The target was a pyridoxamine 5'-phosphate oxidase N-terminal domain-containing protein from a Deltaproteobacteria bacterium.

Target sequence: MVKLTQEMKDLVGRAEVAKVLATINPDGTPNVGPKMSTHVLDDGSLAYAEVTAKHHYENVKRDPRVAIAVVDWAGRAGFRFIGEAEIHESGELYDLEASRLPPEWKPRAAVRVKVSEVHSLSGPQAGERIL

Starting nanobody, numbered sequentially along the chain: QVQLQESGGGLVQAGGSLRLSCAASEHLSLGTIMGWFRQAPGKEREFVAAIFFNGFEIYYADSVKGRFTISRDNAKRTQYLQMSSLKPEDTAVYYCAAFELNTSLSPGKSFKYWGQGTQVTVSS

Predicted structure:
Amino acid sequence: MVKLTQEMKDLVGRAEVAKVLATINPDGTPNVGPKMSTHVLDDGSLAYAEVTAKHHYENVKRDPRVAIAVVDWAGRAGFRFIGEAEIHESGELYDLEASRLPPEWKPRAAVRVKVSEVHSLSGPQAGERIL
Amino acid sequence: QVQLQESGGGLVQAGGSLRLSCAASEHLSLGTIMGWFRQAPGKEREFVAAIFFNGFEIYYADSVKGRFTISRDNAKRTQYLQMSSLKPEDTAVYYCAAFELNTSLSPGKSFKYWGQGTQVTVSS
Repeated sequence: MVKLTQEMKDLVGRAEVAKVLATINPDGTPNVGPKMSTHVLDDGSLAYAEVTAKHHYENVKRDPRVAIAVVDWAGRAGFRFIGEAEIHESGELYDLEASRLPPEWKPRAAVRVKVSEVHSLSGPQAGERIL
Repeated sequence: QVQLQESGGGLVQAGGSLRLSCAASEHLSLGTIMGWFRQAPGKEREFVAAIFFNGFEIYYADSVKGRFTISRDNAKRTQYLQMSSLKPEDTAVYYCAAFELNTSLSPGKSFKYWGQGTQVTVSS
């Protein structure tokens, strides 16, 4: 796992910034869609909630490789986080993610992403791995 | 301080349609989740549908999926719940709600704003 920089944590922590998850479909094609609940869990991981638990959820159960793009279009900043997902259907991480939602709204699962690489999506290093 | 005002409730026959509206008194932040909850007499309030401010993520309870559609009009600061194929089981007071999801490293509790509710009654 890498150690996320403060700049990366700050960007992920902004609720209005776009967060997009990519997972691997059974036929090897990418599945891509928003996961706006994505937040920093610790110095080396992100987390998000699976509420409806459809294709992303099933993909990650089969193949844990994921990418998360975090893009602030207005501020021209962005990162791509590469890592492996862990699904938690109960326990401490699940309880944490459920507590971040309205109490009437229970997620199917919480997902931790152990970050192994970070790529810049902006500035002079755009497209380059920076961690 | 945000105030939410629901409208569009009423009496409708089974199989019919209604559109609920929820107007916000102020613009909400981009990190806001807007949604609908309902409460039938003697039951706990339950989740119906939610939409993130950006419109990209939409969630439905299993009991309404395929029959209800949530949407929003940011220019009017209004969200809508289009209900079709209504059943007597859908009878309830429907509440509009808004929440700000905390995405910081040290997560806090979600904030909630609730409307006063609008009655939907579905007759046989």

Every structure and outcome below reflects a computed view of the interface rather than a laboratory measurement.

## Design 1: E57Q+S110N

As long as E57Q+S110N was included, the binder was predicted to underperform the starting design, which was retained. In CDR2, E57 had lain against target P34 and K35 and hydrogen-bonded to the backbone of target M36, while S110 in CDR3 had no stable partner. The mutant could not be placed reliably. Removing the negative charge near target K35 was a plausible cause, although neither mutation was tested alone.

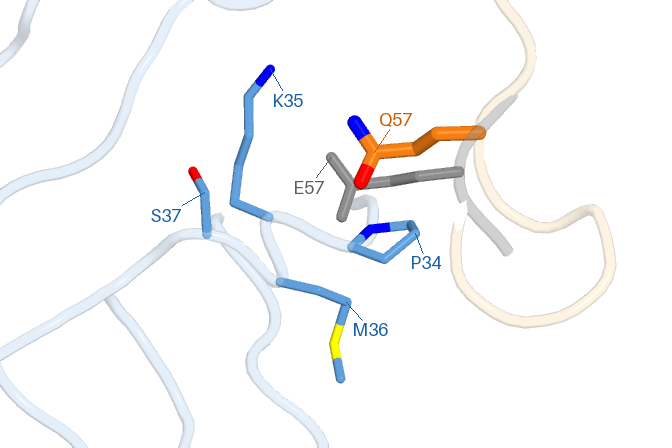
Binder E57Q beside target P34, K35, M36 and S37, with the old side chain gray, the new one orange and target residues blue. Throughout, dashed lines are the polar contacts of just the one model drawn; some don't hold up in repeat predictions, and the text doesn't count them.

## Design 2: S29E+G31S

Under S29E+G31S, predicted binding was better, and this became the best design so far. Both positions lay in CDR1. G31 had only grazed target A15 and E16, whereas serine supplied a small side chain that rested on A15. Position 29 made no lasting contact in either form, and binder L30 lost its contact with target E16. The closer fit at position 31 may have helped, but the gain belonged to the pair.

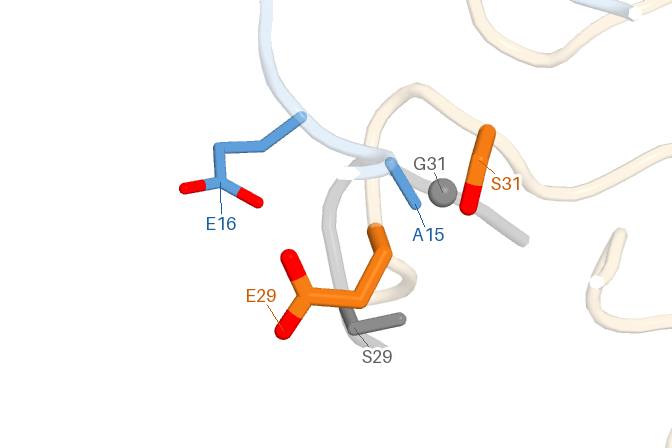
Binder G31S and S29E with target A15 and E16.

## Design 3: L101H+S106N

With L101H+S106N in CDR3, modelled binding was weaker than for the best design so far. Binder L101 had nestled against target M36 and S37. Histidine kept S37 but exchanged M36 for target R100, hydrogen-bonding to its backbone, while binder position 106 lost a faint contact with that arginine. The new hydrogen bond may not have repaid the loss of leucine's nonpolar fit.

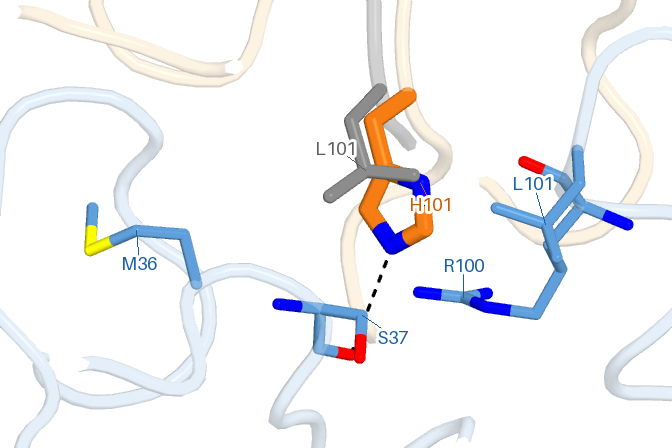
Binder L101H among target M36, S37, R100 and L101.

## Design 4: I33V+F56L

A binder including I33V+F56L was expected to track the best design so far closely, and the pair was not kept. In CDR1, the shorter valine barely reached target W105, against which isoleucine had packed, but binder F99 gained contact with that tryptophan, perhaps compensating. Position 56 in CDR2 merely brushed target P34 with either side chain.

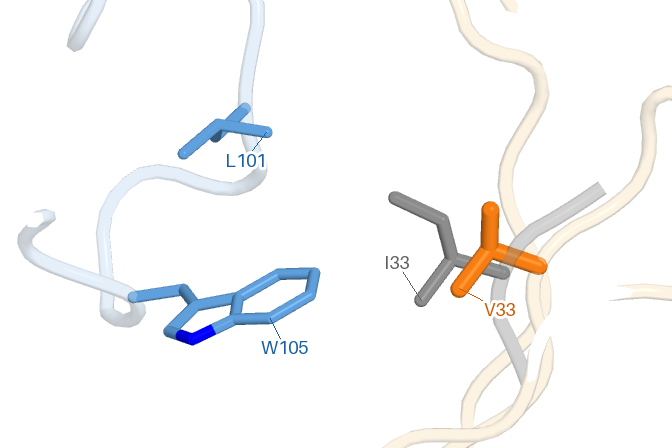
Binder I33V near target L101 and W105.

## Design 5: N54F+Y59E

Under N54F+Y59E, both in CDR2, computed binding was worse. Y59 had fitted against target V51, T52 and W105, whereas glutamate only skimmed target K35 and T52. F54 lost the asparagine's marginal contacts with target P34 and M36. The likelier cost was replacing a broad aromatic ring with a charged group on a largely nonpolar patch.

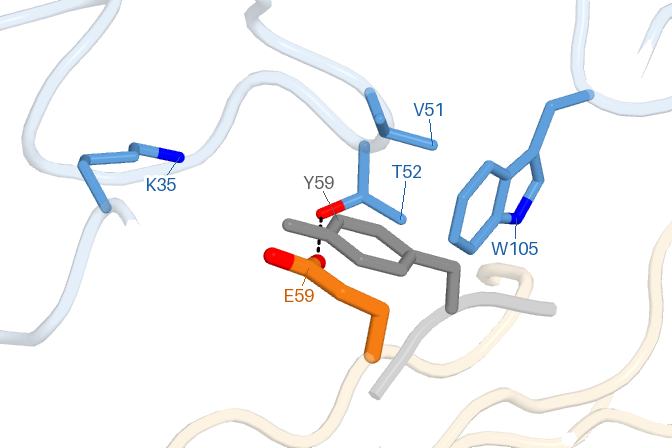
Binder Y59E with target K35, V51, T52 and W105.

## Design 6: Y59F+L101R

With Y59F+L101R in place, predicted binding was far weaker than for the best design so far. No dependable binding pose emerged, so only the old contacts offered clues. Phenylalanine removed the hydroxyl from the ring beside target V51, T52 and W105, and arginine put a long, charged side chain where leucine had met target M36 and S37. Either change, or both, could have been responsible.

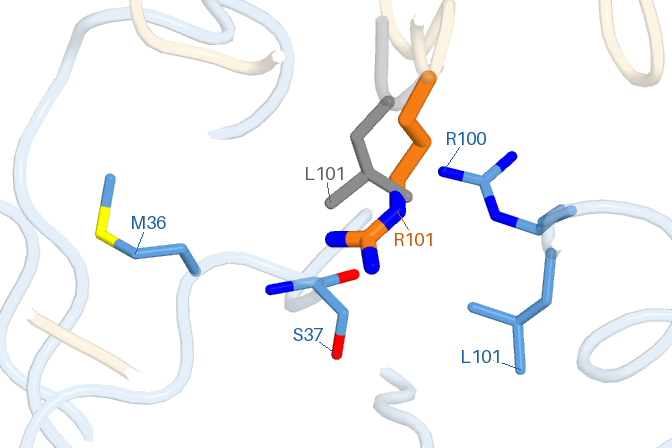
Binder L101R beside target M36, S37, R100 and L101.

## Design 7: L30K+K112M

With L30K+K112M included, the binder was predicted to outbind the best design so far, and both mutations were carried forward. In CDR1, K30 reached target E16, placing a positive side chain by an acidic one where leucine no longer made steady contact. In CDR3, K112 had touched target P103, whereas methionine settled on target P102, which binder framework residue F37 now also met. Charge complementarity and nonpolar packing against proline could each have contributed.

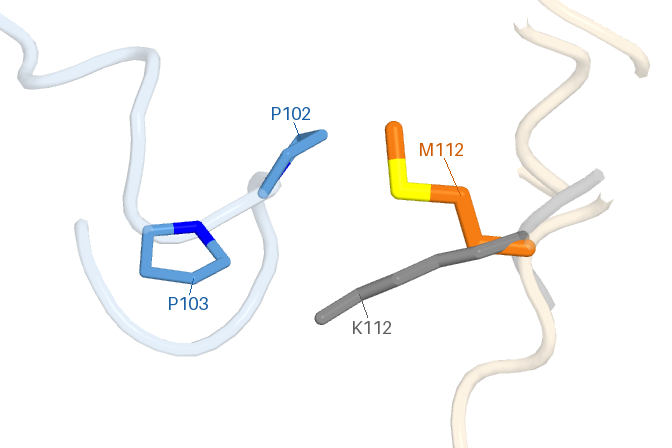
Binder K112M near target P102 and P103.

## Design 8: Y59R+F99H

Under Y59R+F99H, modelled binding was far worse. Y59 had covered target V51, T52 and W105, and F99 in CDR3 had leaned on target P102. The mutant's position on the target was uncertain. Making both side chains more polar probably undermined this hydrophobic packing, though their effects could not be separated.

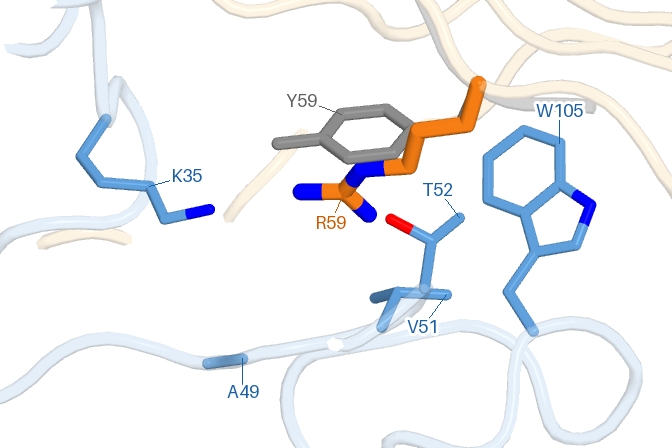
Binder Y59R among target K35, A49, V51, T52 and W105.

## Design 9: N102P+S110P

With N102P+S110P in CDR3, predicted binding was stronger than for the best design so far, and the pair was adopted. Binder P102 preserved the asparagine's backbone hydrogen bond to target R100 and also packed against that residue. Binder P110 met target R100, L101 and P102, where serine had made no steady contact.

Elsewhere, binder T103 lost its hydrogen bond to the backbone of target A15, and binder L105 left target V40. Proline offers a nonpolar ring and restricts backbone motion, so added packing and a stiffer loop may have outweighed these losses.

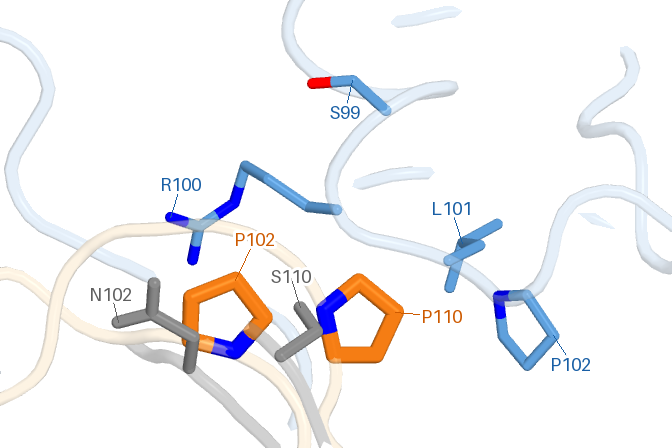
Binder S110P and N102P with target S99, R100, L101 and P102.

## Design 10: F99Y+M112L

As long as F99Y+M112L was included, the binder was expected to fall far short of the best design so far. F99 had rested on target P102 and W105. Tyrosine kept the former, left the latter, and contacted target R100 and L101, hydrogen-bonding to their backbone. Leucine at 112 still touched target P102.

Binder I33 and F37 gained contact with target W105, but binder P110 lost target R100 and L101, and binder T103 lost its packing against target G13. Accommodating the hydroxyl may have disturbed CDR3, although a cost from the branched leucine could not be excluded.

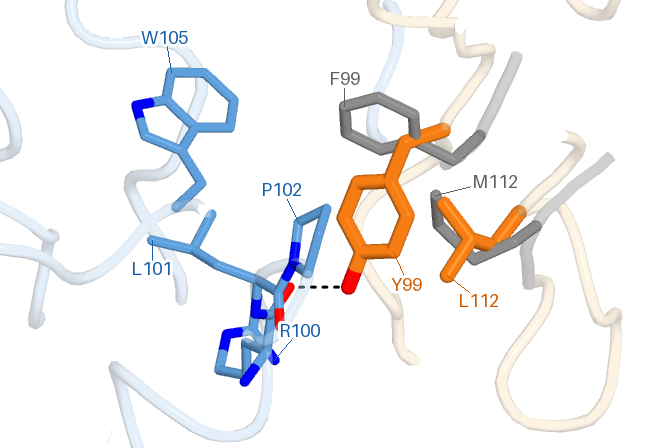
Binder F99Y and M112L beside target R100, L101, P102 and W105.

## Design 11: K30S+S106T

Under K30S+S106T, computed binding was essentially unaffected, and the pair was not adopted. By this stage K30 only grazed target E16, as did serine, and position 106 had no stable partner in either form. Binder F47 gained contact with target E104, and binder K65 was no longer close to the like-charged target K54, without evident benefit. Lysine at position 30 thus appeared dispensable in this background.

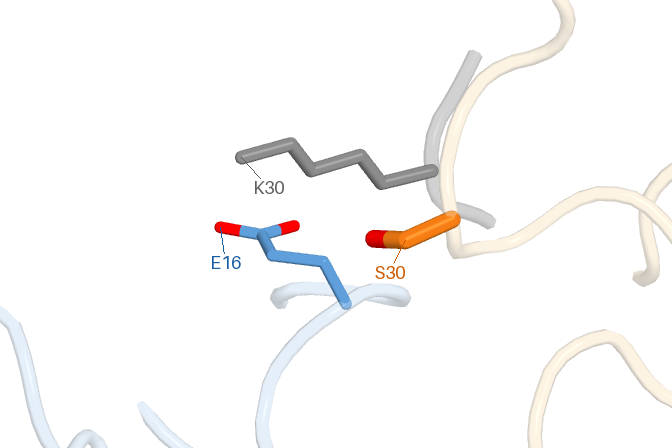
Binder K30S near target E16.

## Design 12: S104T+S106T

With S104T+S106T in place, predicted binding was about the same as for the best design so far, which was retained. S104 had brushed target K9 and G13, and threonine brushed only G13, while position 106 stayed unengaged. These peripheral CDR3 sites seemed to have room for an added methyl group but little for it to grip.

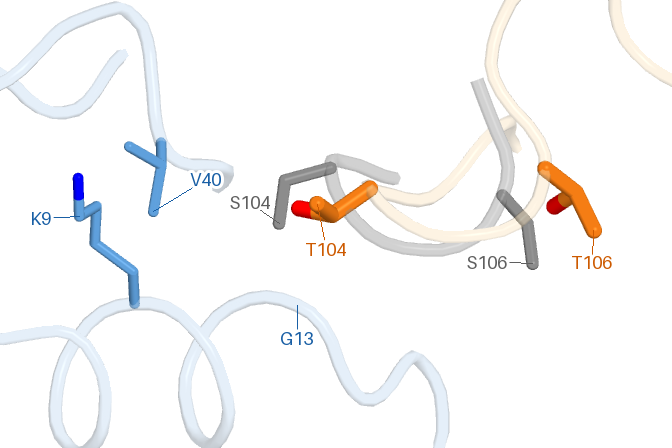
Binder S104T and S106T with target K9, G13 and V40.

## Design 13: F56P+S106T

A binder carrying F56P+S106T was predicted to underperform the best design so far. P56 pressed against target P34, where phenylalanine had no steady contact, and T106 again found no partner. The contacts did not explain the decline. Since S106T had been tolerated in other pairs, proline's constraint on the CDR2 backbone was a reasonable suspect.

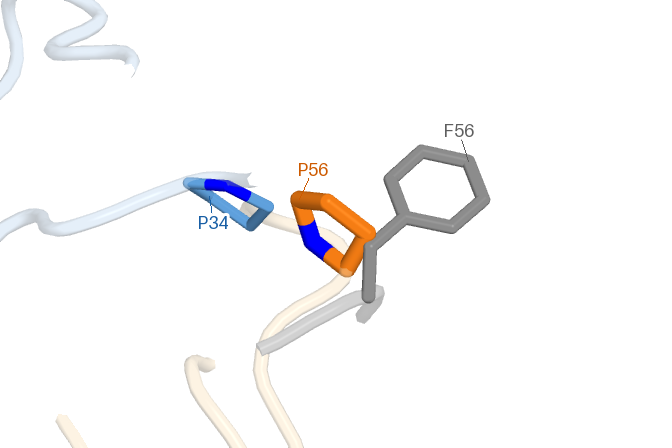
Binder F56P beside target P34.

## Design 14: N54F+S106T

Under N54F+S106T, modelled binding was largely unchanged, and neither mutation was kept. Phenylalanine gave up the asparagine's glancing contacts with target P34 and M36, and position 106 remained unengaged. This tolerance of N54F suggested that Y59E had caused the loss in design 5, although the backgrounds differed.

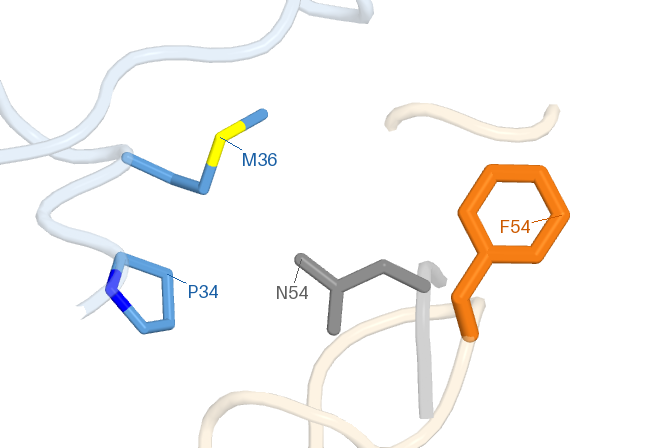
Binder N54F with target P34 and M36.

## Design 15: N54R+T103E

With N54R+T103E in place, predicted binding was weaker than for the best design so far. In CDR3, T103 had fitted against target G13 and A15 and hydrogen-bonded to the G13 backbone. Glutamate only skimmed target G13 and R100, while R54 lost the light contacts of N54. Unlike a hydroxyl, a carboxylate cannot donate a hydrogen bond, which may explain the decline despite a new bond from binder S104 to the backbone of target V40.

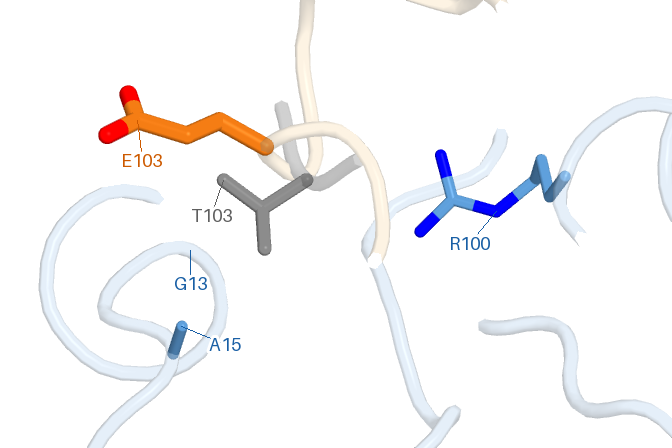
Binder T103E near target G13, A15 and R100.

## Design 16: L101Y+S104N

As long as L101Y+S104N was included, the binder was expected to trail the best design so far. Tyrosine retained leucine's contacts with target S37 and L101 and added target R100, but binder P110 lost target P102. N104 gave up serine's faint contacts with target K9 and G13. The bulkier ring may have shifted CDR3, consistent with a preference for leucine that no design tested in isolation.

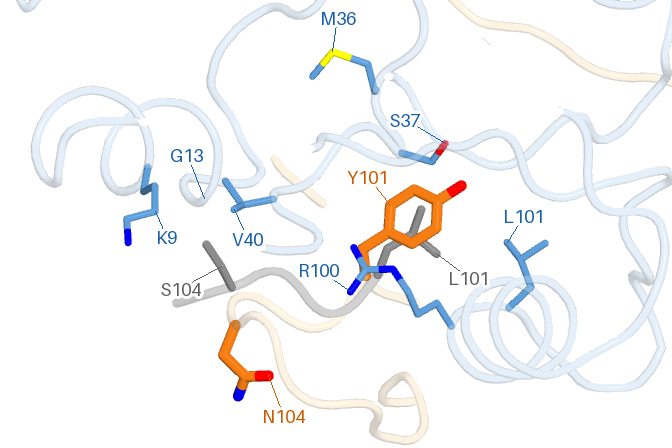
Binder L101Y and S104N with target residues including K9, G13, S37, R100 and L101.

## The final design

Design 9 was the best overall. It carried S29E+L30K+G31S+N102P+S110P+K112M and was predicted to bind far better than the starting nanobody, with a confidently modelled interface.

Final sequence: QVQLQESGGGLVQAGGSLRLSCAASEHLEKSTIMGWFRQAPGKEREFVAAIFFNGFEIYYADSVKGRFTISRDNAKRTQYLQMSSLKPEDTAVYYCAAFELPTSLSPGKPFMYWGQGTQVTVSS

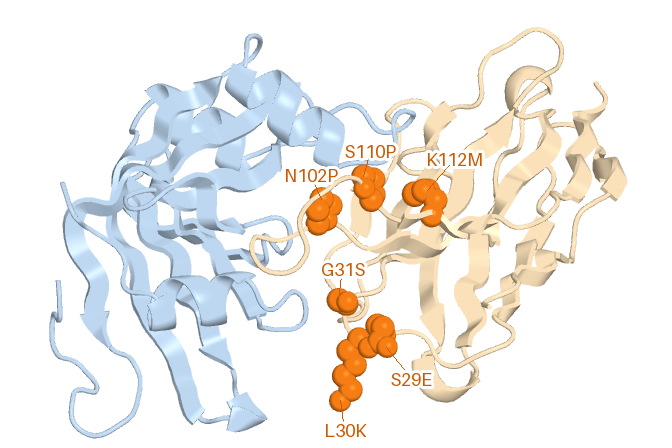
The final complex, with the target pale blue, the binder pale orange and side chains that differ from the start as orange spheres.

## What the target wanted from a binder

The predictions favored nonpolar and aromatic coverage of the target stretch from R100 to W105. Binder F37, F99, P110 and M112 gathered around target P102, while binder F47, A50, Y59 and F99 met target W105. The prolines at binder positions 102 and 110, favored as a pair, lay against target R100. Nearby, binder F52 covered target M36, and binder L101 contacted target S37 and L101.

The favored polar residues had specific partners. Binder E57 and T103 hydrogen-bonded to the target backbone at M36 and G13, respectively, and the small binder S31 fitted against target A15. Binder framework residue R45, never varied, formed a salt bridge with target E104.

Although mutations always came in pairs, the predictions argued against replacing binder E57, Y59 or L101, adding polarity at F99, placing a charge at T103 or putting proline at position 56. Conservative changes such as S104T and S106T made little difference. Overall, they favored a close nonpolar fit over new hydrogen bonds that came at the expense of existing packing.